Reading a Nanobody Interface, Substitution by Substitution

A histidine sits in a loop of our target, a TNase-like domain-containing protein from Flavobacteriales. Its ring can both form hydrogen bonds and pack against other side chains. Nearby, strands present valines, tyrosines, a threonine and an isoleucine.

The target, possibly one domain of the protein: MQYNAKAPYIVEAHWQIEEVLDGDSIIICNRFTGMKKEIRLYGLDAPEVKLNRKMKEDEEKSSLPAQLLLQFGLQSLHFVLSVAPPKTVVTIVTEQENYYDYWNRQLGYVILPGGECLNDLLLINGYAKATQNYYCGRLAEYQAMNRQAQLNSTGIYSFVKSF

The starting binder, a nanobody: EVKLVESGGGLVQPGGSLRLSCAASGSISSFDIMGWYRQTPGKQRDLVADINSGGNIFYGDSVKGRFTISRDNTKNTVYLQMNSLKPEDTAVYYCYGFKVFEPDYWGQGTQVTVSS

Modelled complex:
């Protein structure tokens, strides 16, 4: 389903990737003002890159050891660095009525040069799972992308059936 | 699919003016951002100016105060008025369009040459 006619988007051009924190969050810097902010990607959850309380929860839910999940989190991080390294110019698309997550980070779709969406790439290539916890208008599409990556054993799914 | 076609390029003396036009084959109000980039050989395309659907305008530092972007929704055209032209403005100028969740839209480019 094409979703371009849905809820109002806030479209913010002229940002660069400053730092990739993990597979689902980045720090961006405005090319003109130098203002920095963190973006949490819509509709997906990547494995953690730290041995924290979230990792312990993930270990219990997946029945996978924390060391393996950490390895997967690093794979997701490396994937993001490969397609969207620091200094990549991006456009951030945020749904006006779903702007912040629980941690008061801006939610976003990250549009790369040429028009590809980083959120899509992570799901299609099997480096994140779709989740309602970071709800977005494209969630149904993201669930389909997630299932397809599972079926094709792509990315992390080449090692495990679920995470 | 909307197509973008530039016109108005050419040769001009330093200090002169040119007006570039970008005609769209469909409604320009459907774009979230429209604008102009330029490219010299061996370099990446640089932002010259853009305008979003809300009317907010950005200019590159090197053209600010000399160039003016505008749009006419009834003619489906975006304009770039270039005044006080300098030899360093010599480049191919591309019209650019952005729609959320679509590949970027580019014109084929028009050459602007400012002779020193």

All structures and effects here are computed, not measured, and real binding may differ. Residues are numbered sequentially along each chain, not by an antibody scheme. Each trial alters the reference, meaning the best binder so far.

After Asp50→Trp and Val100→Arg, does the binder hold the target more or less avidly? Prediction: far less avidly, it seems. In the reference, Asp50 of CDR2 hydrogen-bonds to the target's His14, while Val100 of CDR3 lies against the target's Tyr9 and Val93. The variant finds no reliable placement. Bulk replaces a small acid and charge enters a hydrophobic contact, so either substitution could be responsible.

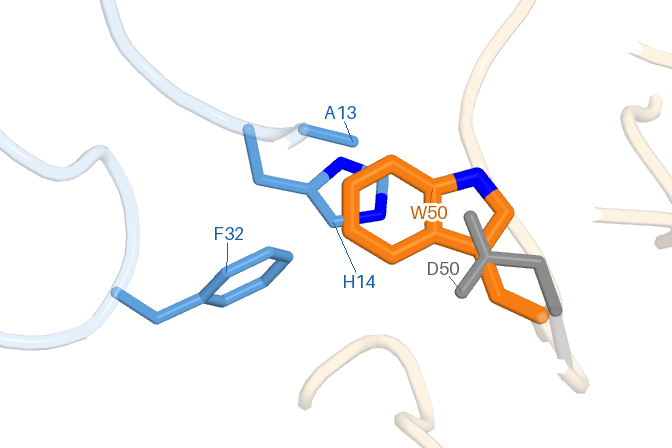
Asp50→Trp overlaid on the reference pose, with the old side chain gray, the new one orange, and target Ala13, His14 and Phe32 blue. In every panel, a dashed line is a polar contact in that particular model; the description keeps to bonds found in a majority of the models.

Will the target be bound less tightly after Phe101→Ser and Asp104→Ala? Prediction: yes, much less tightly. Both positions belong to CDR3, where Phe101 rests against the target's Tyr9, Tyr109 and Arg138, and Asp104 against its Gly114. With both shortened, no convincing complex emerges. Lost packing is a plausible cause, but we cannot divide the blame.

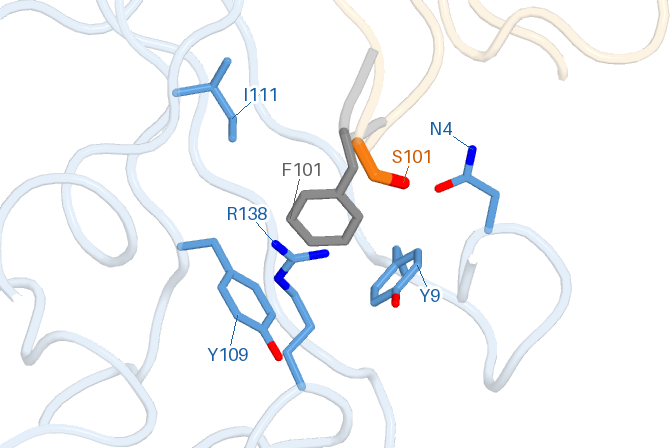
Phe101→Ser overlaid on the reference pose, near target Tyr9, Tyr109 and Arg138.

Would the Phe101→Trp variant bind better or worse than the reference? Prediction: worse. Tryptophan keeps the contacts with the target's Tyr9, Tyr109 and Arg138, reaches its Cys117 and adds a hydrogen bond to Tyr9. These contacts do not explain the loss, and they remind us that touching more of a target need not help.

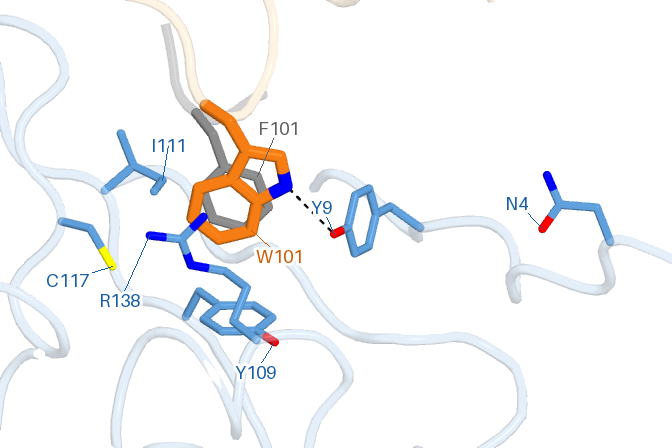
Phe101→Trp among target Tyr9, Tyr109, Cys117 and Arg138.

Does Asp50→Tyr damage binding? Prediction: it does, severely. Tyrosine can hydrogen-bond, but its hydroxyl sits at the far end of a large ring, probably ill placed to replace the aspartate's bond to the target's His14. The binder's position becomes uncertain, and this time a single substitution is enough.

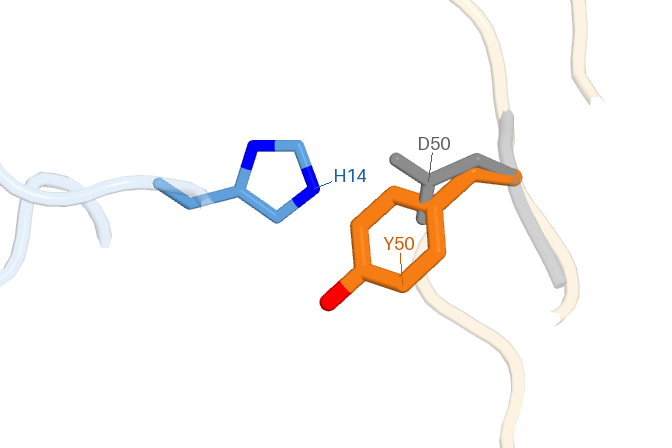
Asp50→Tyr overlaid on the reference pose, beside target His14.

Is the Phe98→Tyr variant worth pursuing for binding? Prediction: no, it binds far worse. Phe98, in CDR3, lies across the target's Val11, Thr91 and Ile111, a largely nonpolar patch on the strands. Adding just a hydroxyl leaves no dependable binding arrangement. Perhaps that group lacks room, or would be buried without a partner.

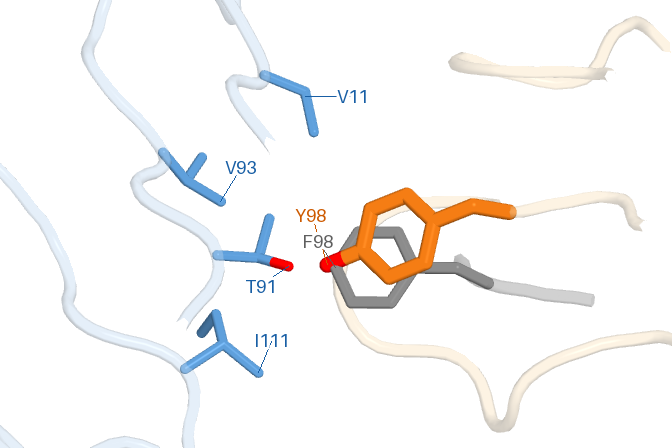
Phe98→Tyr with target Val11, Thr91, Val93 and Ile111.

After Asp50→His, is binding more or less avid? Prediction: far less avid, apparently. Histidine is polar and smaller than tyrosine, yet the variant has no trustworthy placement either. Opposite the target's His14, hydrogen-bonding ability alone seems insufficient, and the aspartate's short reach or negative charge may be what counts.

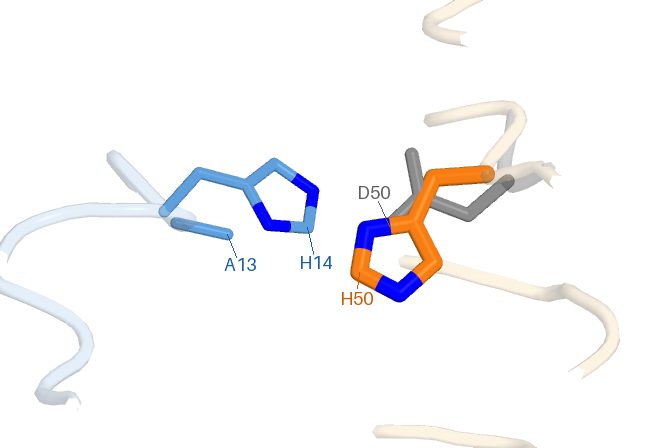
Asp50→His overlaid on the reference pose, near target Ala13 and His14.

Will Tyr59→Val with Phe98→Met loosen the hold on the target? Prediction: yes, the hold is looser. Tyr59 in CDR2 only grazes the target's Phe32, and valine makes no consistent contact. Met98 still meets the target's Thr91 and Ile111 but loses Val11. A flexible chain may cover this patch less well than a flat ring, although the substitution at 59 could also contribute.

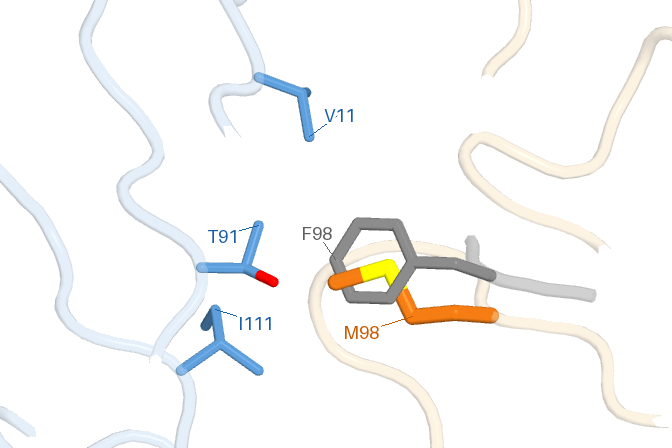
Phe98→Met with target Val11, Thr91 and Ile111.

Would Phe101→Asp bind better or worse than the reference? Prediction: much worse. We might imagine the acid pairing with the target's Arg138, but no credible complex forms. Phenylalanine lies against that arginine and also the target's Tyr9 and Tyr109, and a small charged group probably cannot replace its broad face.

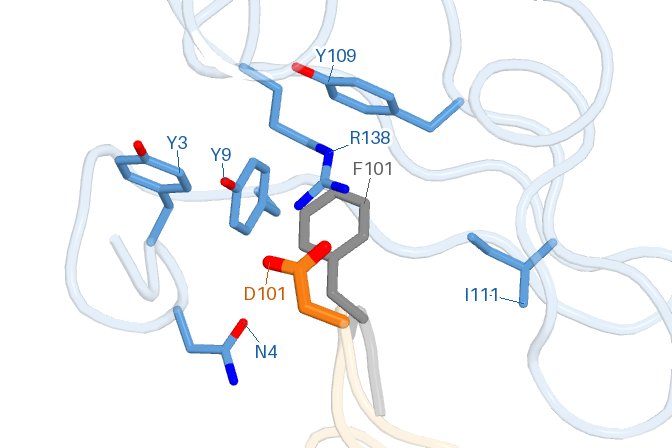
Phe101→Asp overlaid on the reference pose, near target Tyr9, Tyr109 and Arg138.

Does Phe58→Asn harm binding? Prediction: it doesn't; binding improves. This CDR2 position touches the target's His14 and Phe32 both before and after. Elsewhere, the binder's Asp50 now packs against His14 as well as bonding to it, and Asp104 gains a hydrogen bond to the backbone of target Gly114. The smaller, polar side chain may let the binder settle more snugly. This variant becomes the reference.

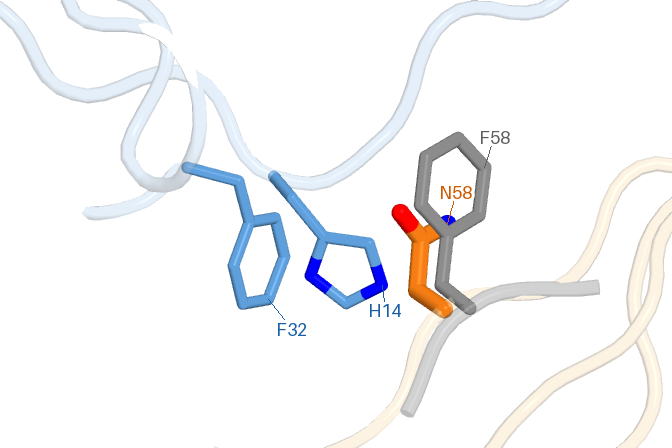
Phe58→Asn beside target His14 and Phe32.

Is the variant with Ile33→Ser and Phe101→Ile worth pursuing? Prediction: no, it binds far worse. In our new reference, Ile33 of CDR1 leans on the target's Val11, and Phe101 reaches the target's Ile111 alongside Tyr9, Tyr109 and Arg138. The variant cannot be placed with confidence. One substitution removes nonpolar surface and the other an aromatic ring, and their effects are inseparable here.

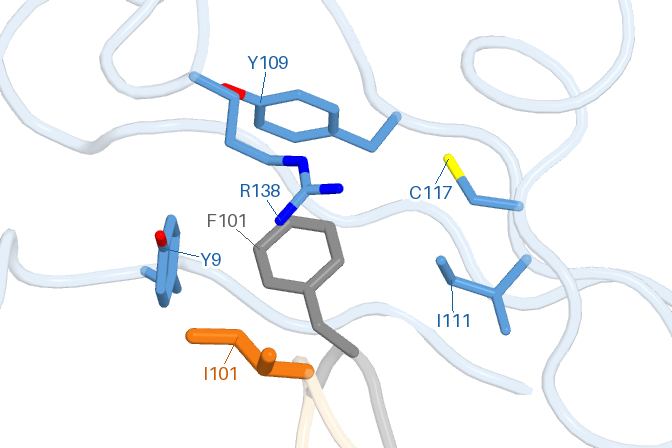
Phe101→Ile overlaid on the reference pose, near target Tyr9, Tyr109, Ile111 and Arg138.

After Asn58→Phe and Glu102→Ser, does the nanobody bind more or less avidly? Prediction: less avidly, it seems. Position 58 still touches the target's His14 and Phe32, and position 102 in CDR3 merely brushes target Gly115 with either side chain. The contacts offer no explanation, but undoing the earlier gain at 58 is the natural suspect.

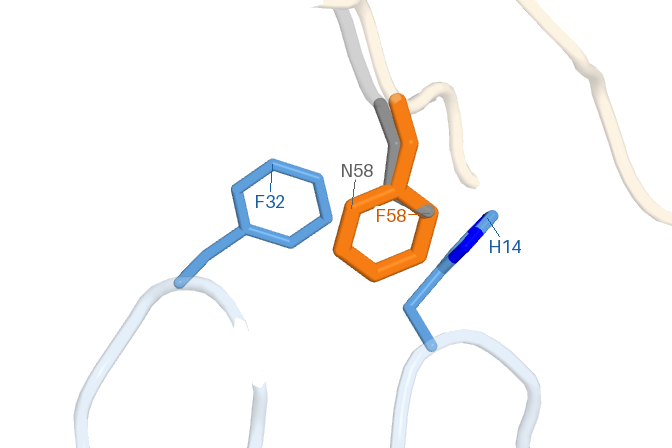
Asn58→Phe with target His14 and Phe32.

Will the target be held less tightly after Asp50→Gln? Prediction: yes, far less tightly. Aspartate both bonds to and packs against the target's His14, whereas the glutamine variant has no well-defined position. Glutamine is neutral and one carbon longer. Since even this ringless, polar replacement fares badly, the site probably needs the charge, the short length, or both.

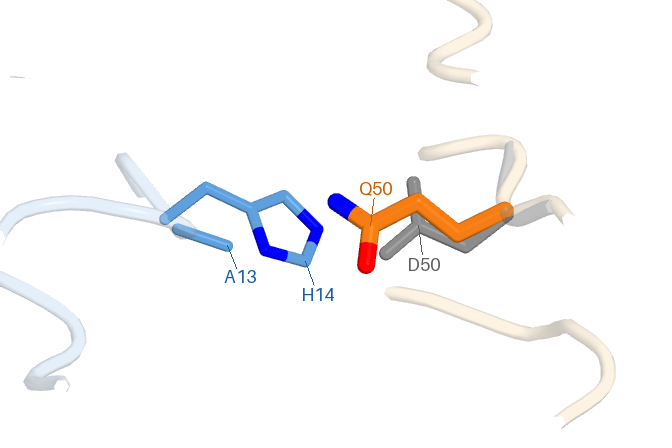
Asp50→Gln overlaid on the reference pose, near target Ala13 and His14.

Would Asp32→Gln with Asp104→Glu bind better or worse than the reference? Prediction: better. The binder's Gln32, in CDR1, lies against target Val11 as the aspartate did. Glu104 still touches target Gly114 but loses the backbone hydrogen bond, and the binder's Phe101 loses contact with target Ile111. The contacts therefore do not account for the gain. A neutral amide may suit the nonpolar valine better than an acid, but neither substitution can claim the credit alone. Both join Asn58 in the reference.

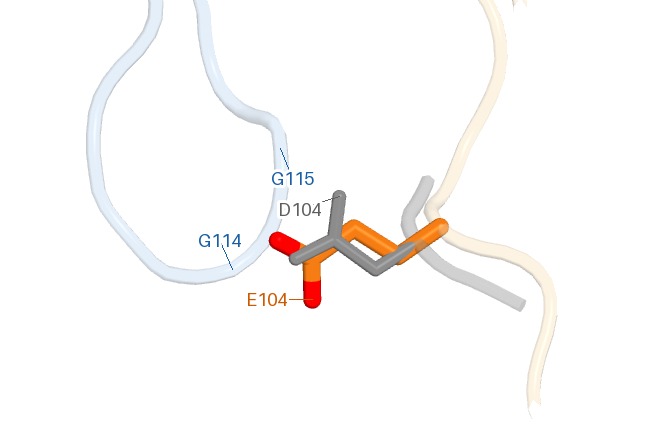
Asp104→Glu beside target Gly114 and Gly115.

Do Asp50→Leu and Asn58→Ile damage binding? Prediction: they do, badly. Both reference residues touch the target's His14, and Asn58 also meets the target's Phe32. With two hydrocarbon side chains here, no reliable complex appears. Leucine is near aspartate in size but cannot make its hydrogen bond, a likely cost, though isoleucine may add its own.

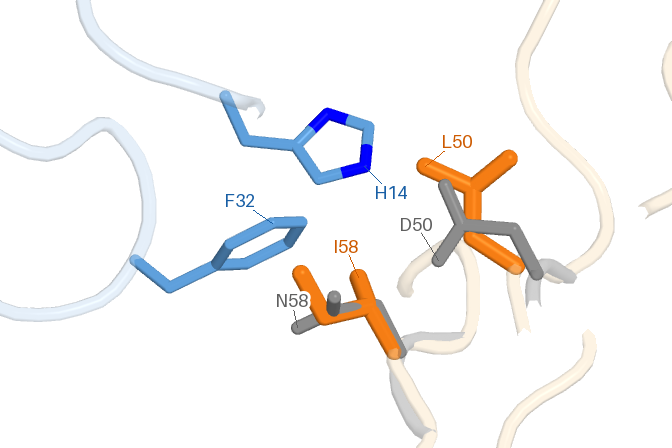
Asp50→Leu and Asn58→Ile overlaid on the reference pose, near target His14 and Phe32.

Is Ile33→Pro worth pursuing for binding? Prediction: no, it binds much worse. Isoleucine packs against the target's Val11, and with proline the binder's placement is unresolved. Proline is also nonpolar, but it reaches less far, restricts the backbone and removes an amide hydrogen. It may disturb the shape of CDR1 as well as the contact.

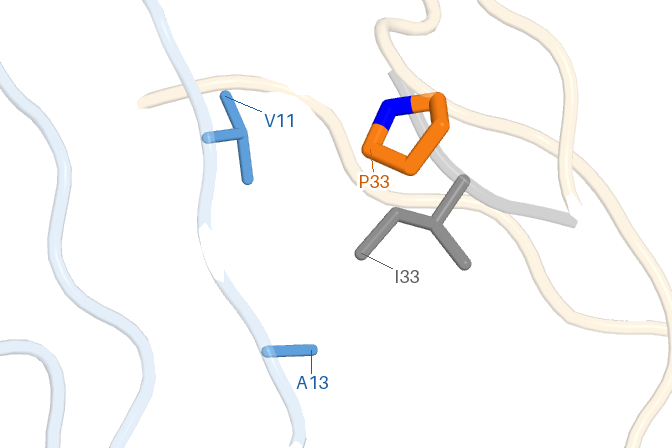
Ile33→Pro overlaid on the reference pose, near target Val11 and Ala13.

After Asn58→Phe alone, is binding more or less avid? Prediction: less avid, it appears. Either side chain touches the target's His14 and Phe32, so the identity of the partners explains nothing. Still, the preference for asparagine persists with Gln32 and Glu104 in the binder, which suggests that a compact polar group fits here better than a ring.

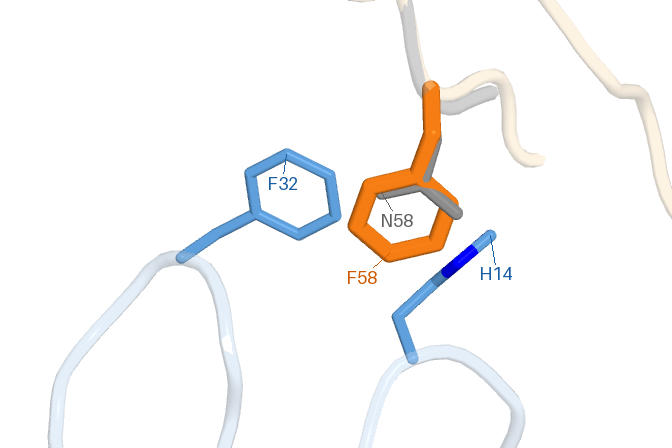
Asn58→Phe next to target His14 and Phe32.

Will Phe101→Leu weaken the hold on the target? Prediction: yes, greatly. Leucine preserves hydrophobic character, yet the variant finds no convincing seat. The target's Tyr9, Tyr109 and Arg138 all offer flat groups that can pair well with an aromatic ring. Recalling tryptophan's milder loss, we can infer that both aromatic shape and size matter.

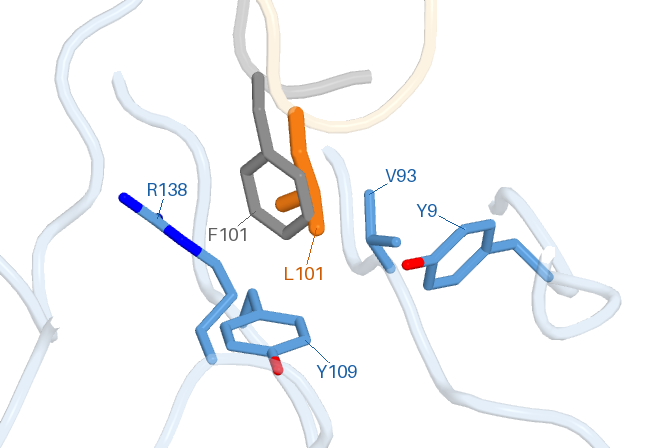
Phe101→Leu overlaid on the reference pose, near target Tyr9, Tyr109 and Arg138.

Would Asn58→Phe with Phe98→Leu bind better or worse than the reference? Prediction: far worse. The reference uses Asn58 against the target's His14 and Phe32, and Phe98 against its Val11, Thr91 and Ile111. The variant has no dependable placement. Asn58→Phe alone costs less, so the extra loss points to leucine, which may cover the strand patch poorly.

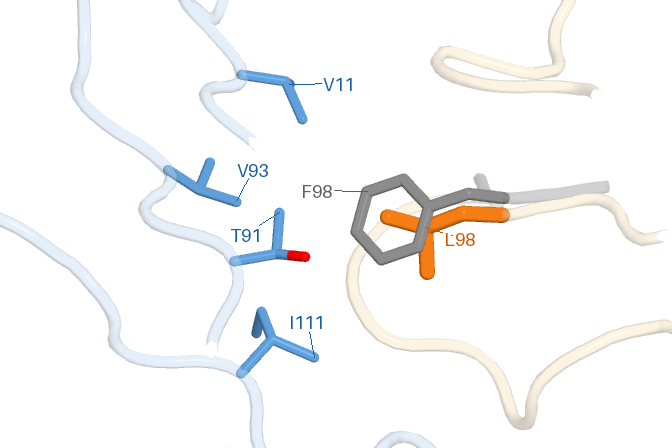
Phe98→Leu with target Val11, Thr91, Val93 and Ile111.

The best design overall carries Asp32→Gln, Phe58→Asn and Asp104→Glu. It is predicted to bind better than the starting nanobody, with moderate confidence in its interface.

Its sequence: EVKLVESGGGLVQPGGSLRLSCAASGSISSFQIMGWYRQTPGKQRDLVADINSGGNINYGDSVKGRFTISRDNTKNTVYLQMNSLKPEDTAVYYCYGFKVFEPEYWGQGTQVTVSS

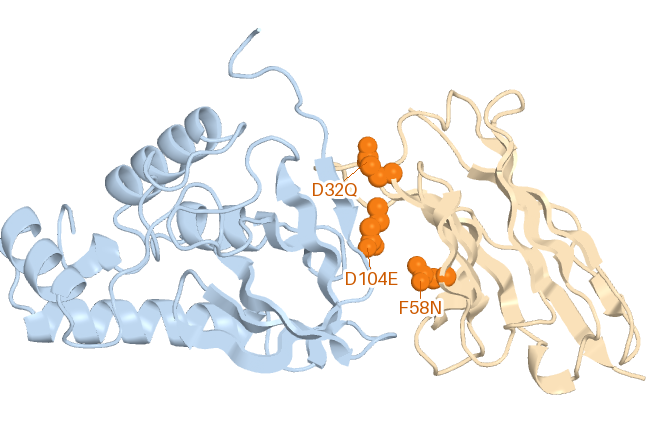
The final complex, with the target pale blue, the binder pale orange, and side chains that differ from the start as orange spheres.

So what does this target want? Around its His14, the predictions favor a short acid at binder position 50 and a compact asparagine at 58, with framework Leu47 packing alongside. On its strands they favor phenylalanine twice: at binder position 98 over target Val11, Thr91 and Ile111, and at 101 against target Tyr9, Tyr109 and Arg138. The binder's Ile33 and Val100 supply further nonpolar contact, though Val100 is never varied alone. Its Gln32 and Glu104 are favored as a pair.

The predictions argue against rings or a longer neutral side chain at binder position 50, proline at 33, phenylalanine at 58, an added hydroxyl at 98, and trading either CDR3 phenylalanine for an aliphatic chain. At 101 they also disfavor an acid or a larger ring, even one that brings another hydrogen bond.